Side-chain swaps in a minibinder against a GFA family protein

The target is a GFA family protein from Betaproteobacteria.

Target sequence: MPLHASCHCGAVRLDIDGELPRQLMRCTCSFCTKRGALHACYEPRQVRVHAPQSAHALYRWNTRMVAHYFCRRCGVATLSNGPLLDSNGDWDGHARRVAVNARLLDGLDVETIPVATEHGVPAGPFPSFT

Starting binder sequence: QEDDLDALIDDFFAAARQGELTLEPVRLFIERAQAFLSNGNYSAGDKDDARNFLRFMRKKEKKLEQ

Co-folded model of the target and the binder:
Amino acid sequence: MPLHASCHCGAVRLDIDGELPRQLMRCTCSFCTKRGALHACYEPRQVRVHAPQSAHALYRWNTRMVAHYFCRRCGVATLSNGPLLDSNGDWDGHARRVAVNARLLDGLDVETIPVATEHGVPAGPFPSFT
Amino acid sequence: QEDDLDALIDDFFAAARQGELTLEPVRLFIERAQAFLSNGNYSAGDKDDARNFLRFMRKKEKKLEQ
């Protein structure tokens, strides 16, 4: 069965072909720190977004290679999409990752899931997770 | 508009999808980022972002030269 997530007002809904995460990721970069981000990571093909075109806004910073989405109406962060870098910060030109706001996942109590902390790189996309 | 940093990034991703991130195209993206930085019409924040992208691209260029 697919996973489901939604923003607070319901304008943005996600369908995820995957399992509930057994580990979450917290990025220490300045943007993720300010928004209190807690990520569940998936491949792009696993995540389908349902929203009116104008309701799903994005923000880019740093290298601008990561698109950080949020609901335009209620402001809730929904997902981030960007290149998946290796441990050296290099990109193969193909691999991407979607980091879903884990707090939006139906049936998940984020307080019960172990969290791995990743140190954000000021100059690059999401670090690779192993 | 044509020199918008977001447009440069979108073009970079389009080139990646087509398997075109080889040395010469990468050098052209570097030149576009440098031209962005030379344009006096952009904010300090936009220029910081362009410098970060340029740093990433120069690393990629060096790796491709090996």
């Amino acid at each position: 069965m697919p996973l489901h997530a939604s923003c607070h007002c319901g304008a943005v809904r996600l369908d995820i072909d995957g399992e509930l995460p057994r580990q979450l990721m917290r990025c220490t970069c300045s943007f993720c720190t300010k928004r209190g981000a807690l990520h569940a990571c998936y491949e792009p093909r696993q995540v389908r977004v349902h929203a009116p075109q104008s309701a799903h806004a994005l923000y880019r910073w740093n290298t601008r290679m990561v698109a950080h989405y949020f609901c335009r109406r209620c402001g809730v962060a929904t997902l981030s999409n960007g290149p998946l870098l290796d441990s050296n910060g290099d990109w193969d030109g193909h691999a991407r990752r979607v980091a879903v706001n884990a707090r939006l996942l139906d049936g998940l109590d984020v307080e019960t899931i172990p969290v791995a902390t990743e140190h954000g790189v000021p100059a690059g996309p999401f670090p690779s997770f192993t | 508009q044509e020199d918008d940093l977001d447009a440069l990034i979108d073009d970079f991703f389009a080139a990646a999808r087509q398997g075109e991130l080889t040395l010469e195209p990468v050098r052209l993206f570097i030149e576009r980022a440098q031209a962005f930085l030379s344009n006096g019409n952009y904010s300090a924040g936009d220029k910081d972002d362009a410098r970060n992208f340029l740093r990433f691209m120069r690393k990629k260029e060096k790796k491709l030269e090996q």

Every structure and binding effect here is predicted by computer, not measured.

1. Does the asparagine 52 to alanine variant gain or lose affinity for the target? Result: Neither; predicted affinity is about unchanged. In the binder's third helix, Asn52 hydrogen bonds to the target's Asn62 and rests against Thr63 and Ala123. Alanine gives up the bond and Ala123 but still touches Asn62 and Thr63, so the bond appears dispensable. The starting design remains the baseline.

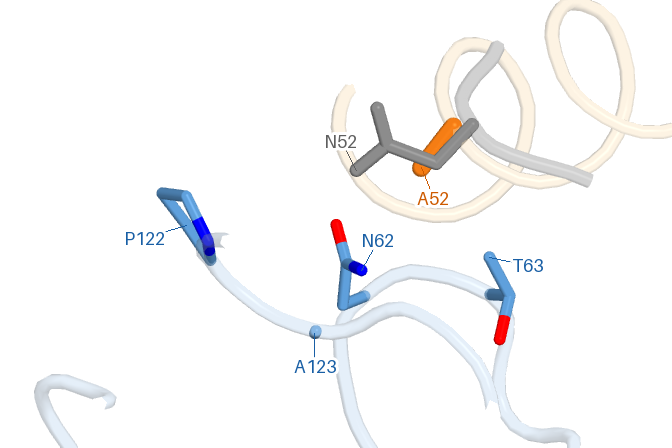
Asparagine 52 to alanine near target Asn62, Thr63 and Ala123, with the old side chain gray, the new one orange and target residues blue. Dashes in these pictures mark polar contacts in a single prediction; the text counts only contacts that most of the models share.

2. Leucine 5 to aspartate, asparagine 52 to aspartate and lysine 60 to methionine: good idea or bad idea for binding? Result: Bad idea; predicted binding drops sharply. The binder settles into a different pose. In its first helix, Asp5 forms salt bridges with target Arg60 and Arg64, where leucine lay against Arg64. Asp52 only grazes target Ala123, and Met60 meets target Phe129 in place of lysine's hydrogen bond to the Trp91 backbone. No single swap can be blamed, and none is kept.

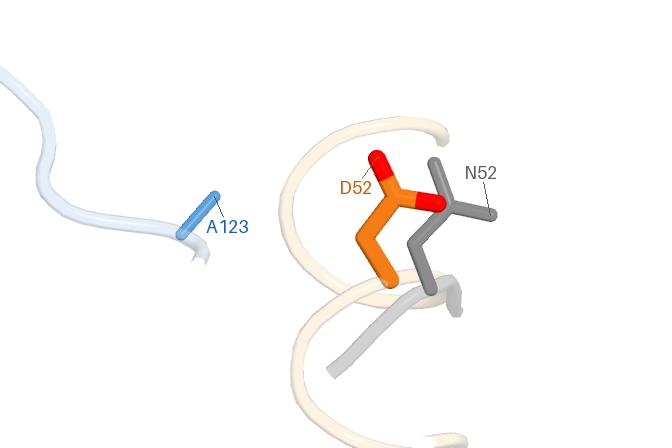
Asparagine 52 to aspartate near target Ala123, with the old binder laid onto the new pose.

3. Does isoleucine 9 to valine cost anything in binding? Result: No, it is predicted to gain binding. Like isoleucine, valine sits in the first helix against the target's Arg64 and Met65, and binder Asp6 now also packs against target Arg60. A side chain one carbon smaller may let the helix seat more snugly, though the contacts change too little to be sure. This variant becomes the baseline.

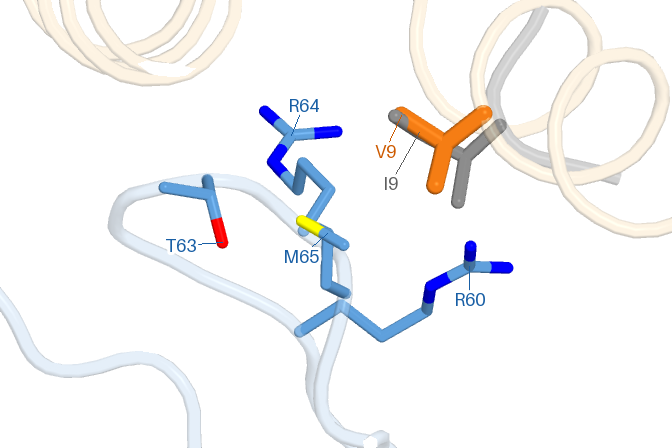
Isoleucine 9 to valine beside target Arg60, Arg64 and Met65.

4. Is phenylalanine 53 to arginine anything to worry about? Result: Yes, binding is predicted to worsen greatly. Phe53, in the third helix, lies against the target's Met65, and with arginine there the binder finds no reliable placement. A positive charge probably suits this nonpolar contact poorly, especially with target Arg64 next door. The baseline keeps phenylalanine.

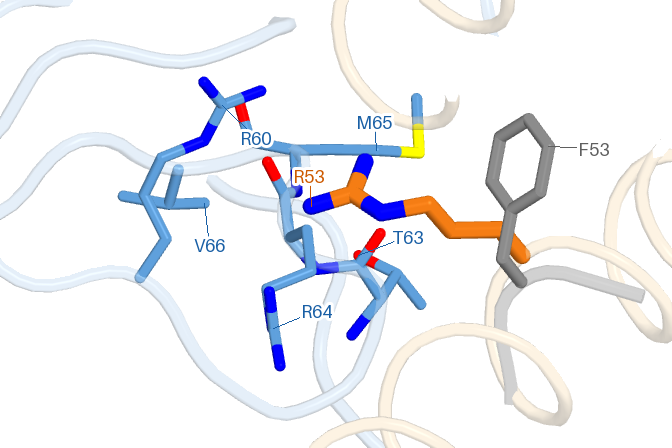
Phenylalanine 53 to arginine near target Thr63, Arg64 and Met65, with the variant laid onto the earlier design's pose.

5. How would phenylalanine 13 to methionine, glycine 45 to arginine and lysine 63 to arginine change engagement with the target? Result: They strengthen predicted engagement. Met13, in the first helix, keeps phenylalanine's contacts with target Met65 and Trp91 but loses Pro83. In the third helix, Arg45 brushes target Trp61, where glycine had no lasting contact. Arg63 retains lysine's salt bridge to target Asp90 and adds a hydrogen bond to the Asn88 backbone.

Elsewhere, binder Lys60 gains a salt bridge to Asp90, binder Arg17 comes near the like-charged target Arg96, and some packing shifts. A firmer hold on the Asp90 loop may explain the gain, but the credit belongs to the swaps as a group. All three enter the baseline.

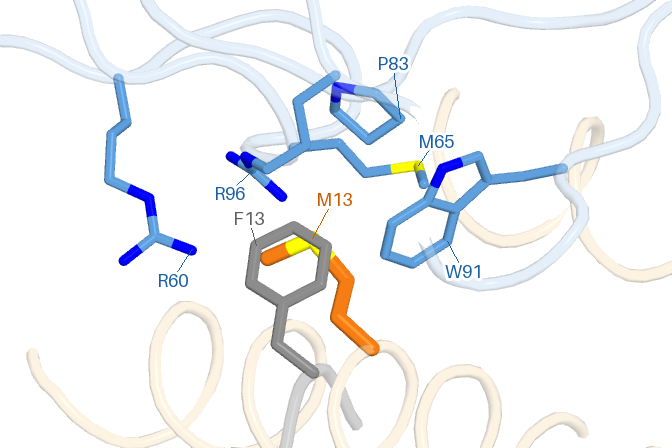
Phenylalanine 13 to methionine among target Met65, Pro83 and Trp91.

6. Does a variant with arginine 17 to threonine, asparagine 52 to alanine and lysine 62 to arginine gain or lose affinity? Result: Neither; computed affinity stays about level. Thr17, in the first helix, replaces the like-charge encounter with target Arg96 with a hydrogen bond to the Gly93 backbone. Ala52 loses its hydrogen bond to target Asn62 but touches Thr63. Binder position 62 makes no lasting contact with either side chain. The baseline stands.

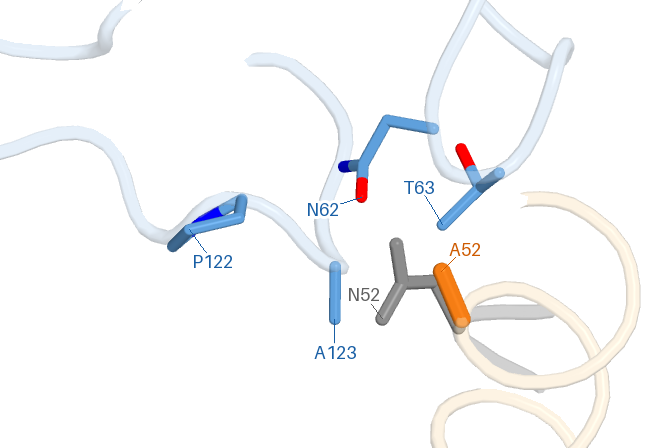
Asparagine 52 to alanine beside target Asn62 and Thr63.

7. Leucine 5 to tryptophan: good idea or bad idea? Result: Bad idea; modelled binding drops. Both side chains lie against the target's Arg64, so the large ring finds no new partner. Its bulk may be awkward there, but the contacts do not show why it fares worse. Leucine stays.

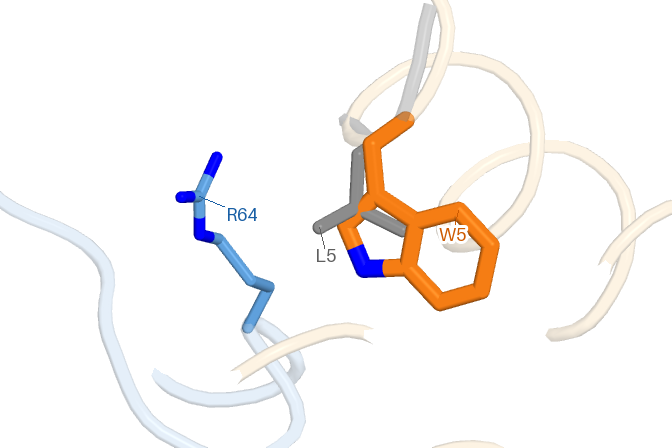
Leucine 5 to tryptophan beside target Arg64.

8. Does arginine 17 to threonine, on its own, cost any binding? Result: No cost; predicted binding holds. The positive charge near target Arg96 disappears, and threonine hydrogen bonds to the target's Gly93 backbone. Both changes look favorable, yet bring no clear gain, perhaps because flexible, water-exposed charges repel only weakly. The baseline keeps arginine.

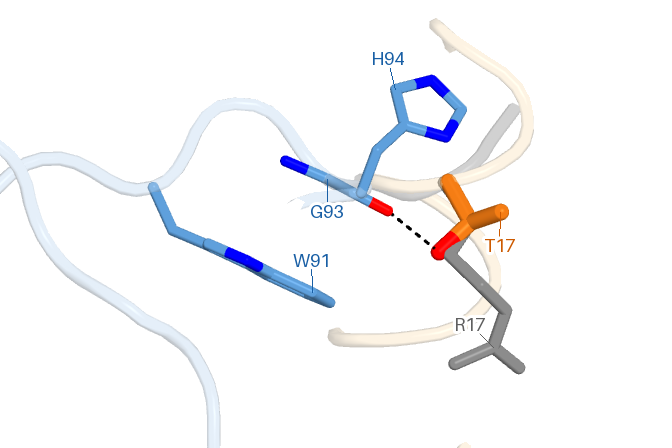
Arginine 17 to threonine near target Trp91, Gly93 and His94.

9. Should asparagine 52 to alanine, alone on the current baseline, be a worry? Result: No, it seems to leave predicted binding alone. Alanine again trades the hydrogen bond to target Asn62 for simple contact with Asn62 and Thr63. An exposed hydrogen bond often adds little, since water can satisfy the same groups. The swap is not carried forward.

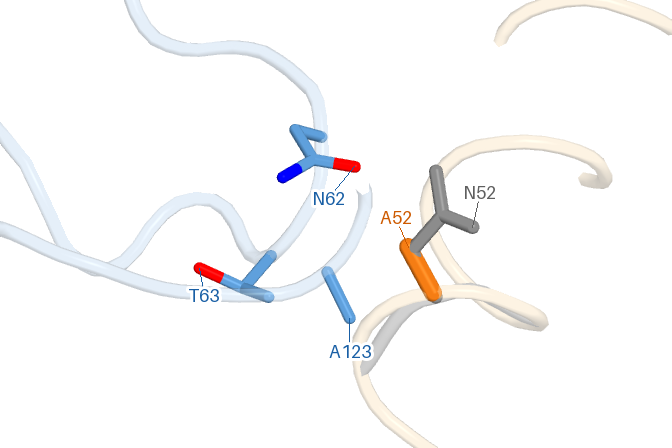
Asparagine 52 to alanine near target Asn62, Thr63 and Ala123.

10. How would methionine 13 to serine change engagement with the target? Result: It weakens modelled engagement. Methionine spans the target's Met65 and Trp91, while the short, polar serine reaches only Trp91. Binder Phe12 picks up Met65, and binder Asn52 and Lys60 add contacts, without making up the difference. The position seems to need a sizable nonpolar side chain, as methionine and the earlier phenylalanine both are. Methionine stays.

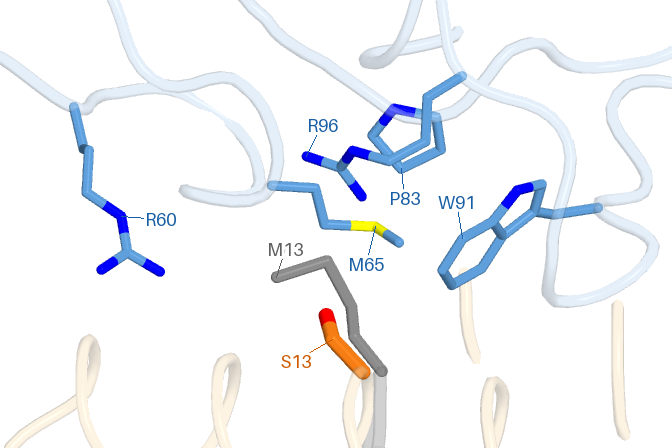
Methionine 13 to serine among target Met65, Pro83 and Trp91.

11. Does the arginine 55 to valine variant gain or lose affinity? Result: Neither; expected affinity is much the same. Although this third-helix position touches target Ala123 in the starting design, it has no lasting contact in the baseline, and valine makes none either. There seems to be little to lose, and the baseline is unchanged.

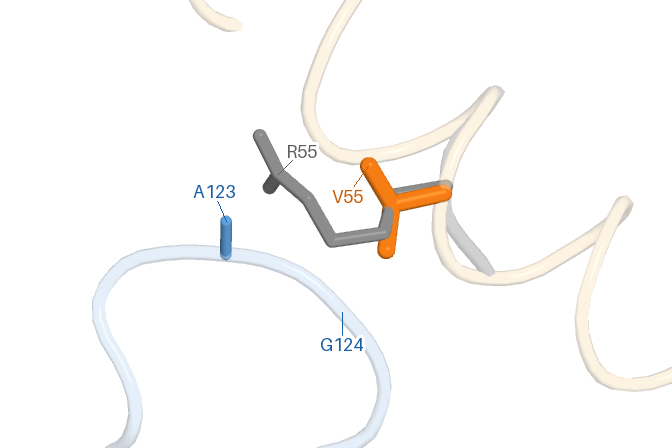
Arginine 55 to valine near target Ala123 and Gly124.

12. Arginine 45 to lysine, aspartate 46 to alanine and aspartate 49 to asparagine: good idea or bad idea? Result: Bad idea; predicted binding falls. In the third helix, Asp46 and Asp49 both form salt bridges with target Arg64. Ala46 and Lys45 make no lasting contact. Asn49 hydrogen bonds to Arg64 but loses the charge pairing, the contact with target Trp61 and the bond to the Asn62 backbone. New packing by binder Glu2 and Phe12 does not compensate. Removing negative charge around Arg64 is the likely cause, though the swaps are not separated. None is kept.

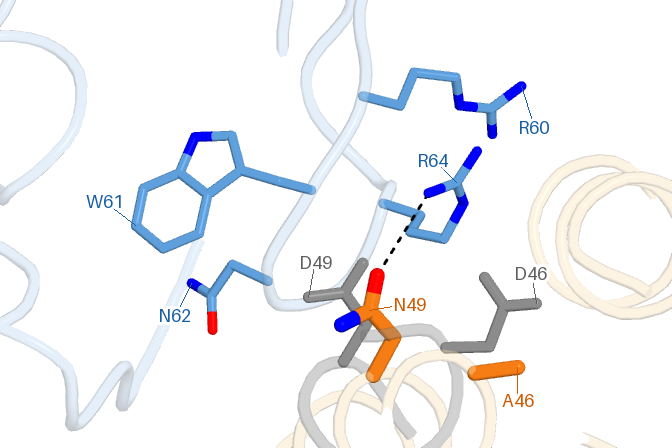
Aspartate 49 to asparagine and aspartate 46 to alanine near target Trp61, Asn62 and Arg64.

13. Do aspartate 6 to leucine, aspartate 49 to glutamate and asparagine 52 to aspartate cost any binding? Result: Yes, a great deal of predicted binding is lost. The variant has no dependable pose, so only the old contacts offer clues. Leucine cannot make Asp6's salt bridges to target Arg60 and Arg64. Glutamate keeps the charge but may be too long for Asp49's fit against target Asn62 and Arg64, and Asp52 adds another negative charge nearby. Any of these could contribute. The baseline stands.

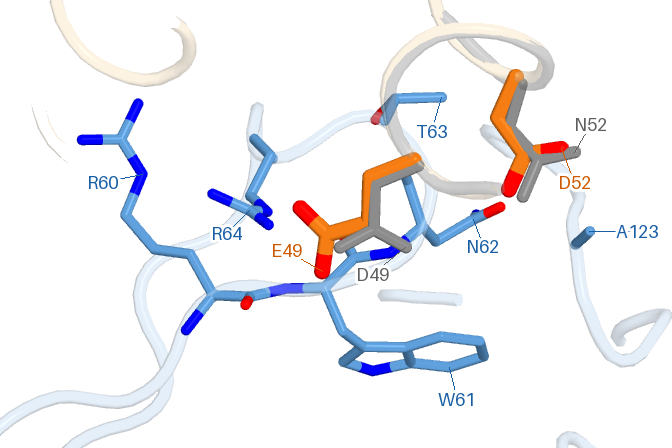
Aspartate 49 to glutamate and asparagine 52 to aspartate near target Asn62 and Arg64, with the variant laid onto the earlier design's pose.

14. Are arginine 55 to asparagine, phenylalanine 56 to methionine and arginine 63 to histidine anything to worry about? Result: Yes, binding is expected to worsen. Position 55 remains out of contact. Met56, in the third helix, keeps target Met65 but exchanges Leu85 for Thr63. His63 loses arginine's links to target Asn88 and Asp90. Binder Lys60 also lets go of Asp90, and binder Phe53 leaves Thr63 and Met65, although Phe12 moves onto Met65. Both the nonpolar packing and the hold on Asp90 loosen, and either could explain the decline. The swaps are dropped.

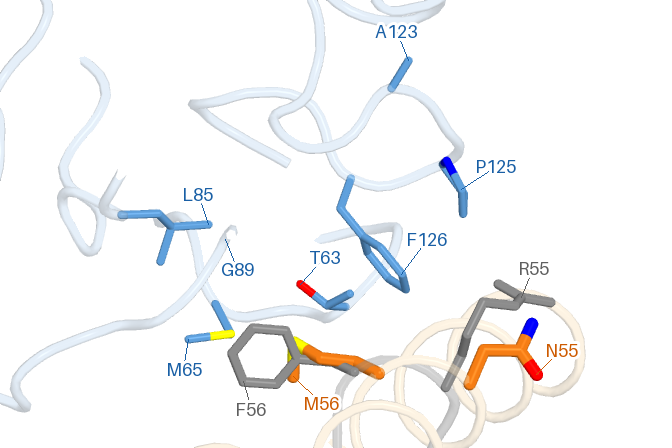
Phenylalanine 56 to methionine and arginine 55 to asparagine near target Thr63, Met65 and Leu85.

15. How would leucine 5 to valine, aspartate 46 to glutamate and asparagine 52 to glutamine change engagement? Result: They leave predicted engagement about unchanged. Val5 still rests on target Arg64, while Glu46 only skims it, losing aspartate's salt bridge. Gln52 touches target Asn62 and Thr63 without the hydrogen bond, and binder Arg63 gains a bond to the target's Gly89 backbone. The salt bridge from position 46 may be expendable while Asp49 remains. The baseline is retained.

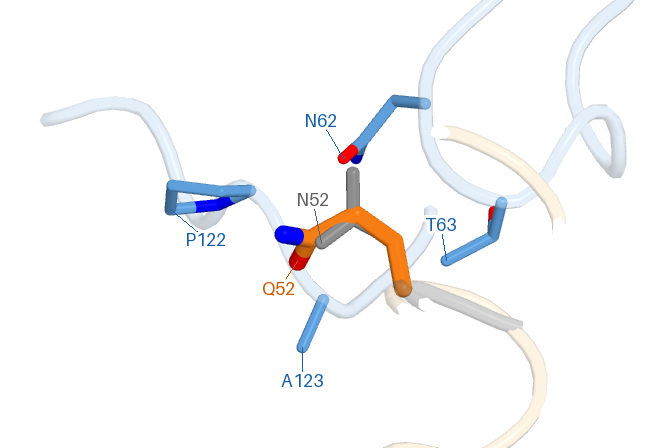
Asparagine 52 to glutamine near target Asn62, Thr63 and Ala123.

16. Does a variant with aspartate 6 to asparagine, arginine 17 to serine and asparagine 52 to alanine gain or lose affinity? Result: Neither; modelled affinity holds roughly steady. Asn6 gives up the salt bridges to target Arg60 and Arg64, but still packs on Arg60 and hydrogen bonds to Arg64. Ser17 leaves target Arg96 for a bond to the Gly93 backbone, and Ala52 touches target Asn62 and Thr63 as before. In this combination, a neutral polar group seems enough at position 6. The baseline does not change.

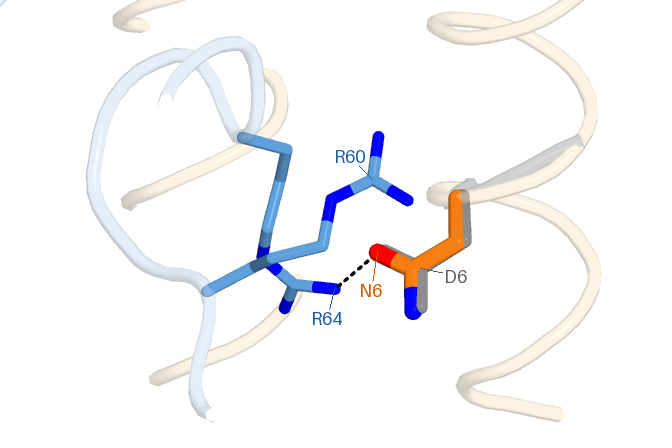
Aspartate 6 to asparagine beside target Arg60 and Arg64.

17. Methionine 13 to phenylalanine, alanine 16 to tyrosine and aspartate 49 to tryptophan: good idea or bad idea? Result: Bad idea; predicted binding drops steeply. No trustworthy pose emerges. Phe13 is accommodated in earlier designs, so suspicion falls more on the other swaps. Tyrosine may crowd target Trp91, which the small Ala16 of the first helix already touches. Tryptophan replaces Asp49's charge pairing with target Arg64 with a bulky, neutral ring. None is adopted.

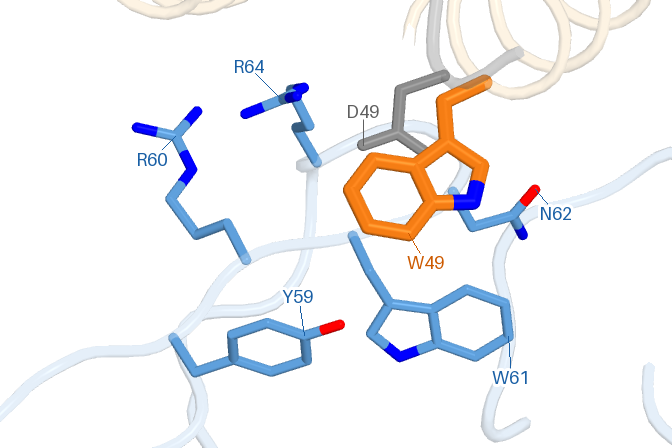
Aspartate 49 to tryptophan near target Trp61, Asn62 and Arg64, with the variant laid onto the earlier design's pose.

18. Do aspartate 46 to glutamine, aspartate 49 to valine and phenylalanine 53 to isoleucine cost any binding? Result: Yes, the computed loss is large. Gln46 makes no lasting contact, and Val49 merely packs on target Arg64, so their salt bridges vanish along with the bond to the target's Asn62 backbone. Ile53 keeps target Thr63 but loses Met65. Binder Phe12 picks up Met65, while binder Leu5 slips off Arg64. The polar and nonpolar losses probably add up, and the baseline stands.

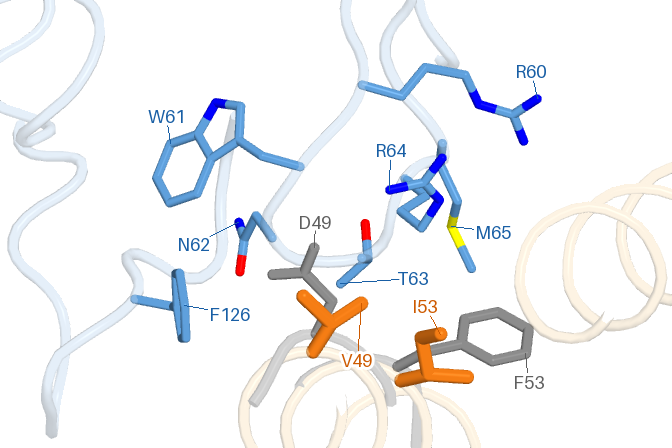
Aspartate 49 to valine and phenylalanine 53 to isoleucine near target Asn62, Thr63, Arg64 and Met65.

The best design overall is variant 5, which carries isoleucine 9 to valine, phenylalanine 13 to methionine, glycine 45 to arginine and lysine 63 to arginine. It is predicted to bind better than the start, with a confidently modelled interface.

Final binder sequence: QEDDLDALVDDFMAAARQGELTLEPVRLFIERAQAFLSNGNYSARDKDDARNFLRFMRKKEKRLEQ

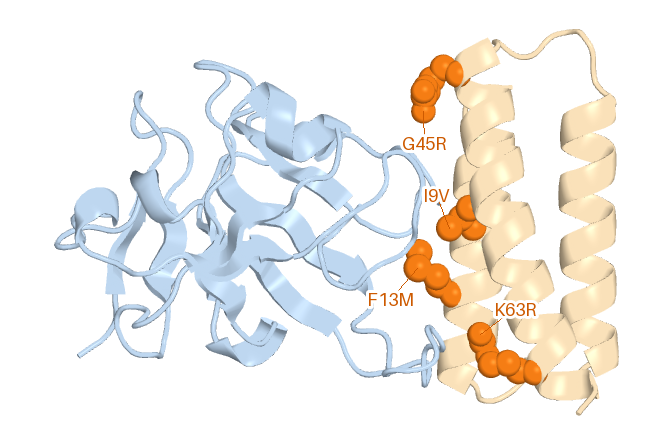
The whole final complex, with the target pale blue, the binder pale orange and the side chains that differ from the start as orange spheres.

What does this target want from a binder? The predictions favor acidic side chains facing its Arg60 and Arg64, supplied by binder Asp6, Asp10, Asp46 and Asp49. Asp49 looks the most important: every variant replacing it fares worse, although each also carries other swaps. Around the target's Met65, Leu85 and Trp91, the predictions favor nonpolar packing from binder Val9, Met13, Ala16, Phe53 and Phe56, with a modest aliphatic side chain at position 5 against target Arg64. At the target's Asp90 loop they favor long, positive side chains, as in binder Lys60 and Arg63.

Binder positions 17 and 55 tolerate the swaps tried, and 52 accepts alanine or glutamine, though both variants with aspartate there fare far worse. The predictions argue against arginine at 53, serine at 13 and tryptophan at 5, and against combinations that strip the acids from 46 and 49 or put bulky rings at 16 and 49.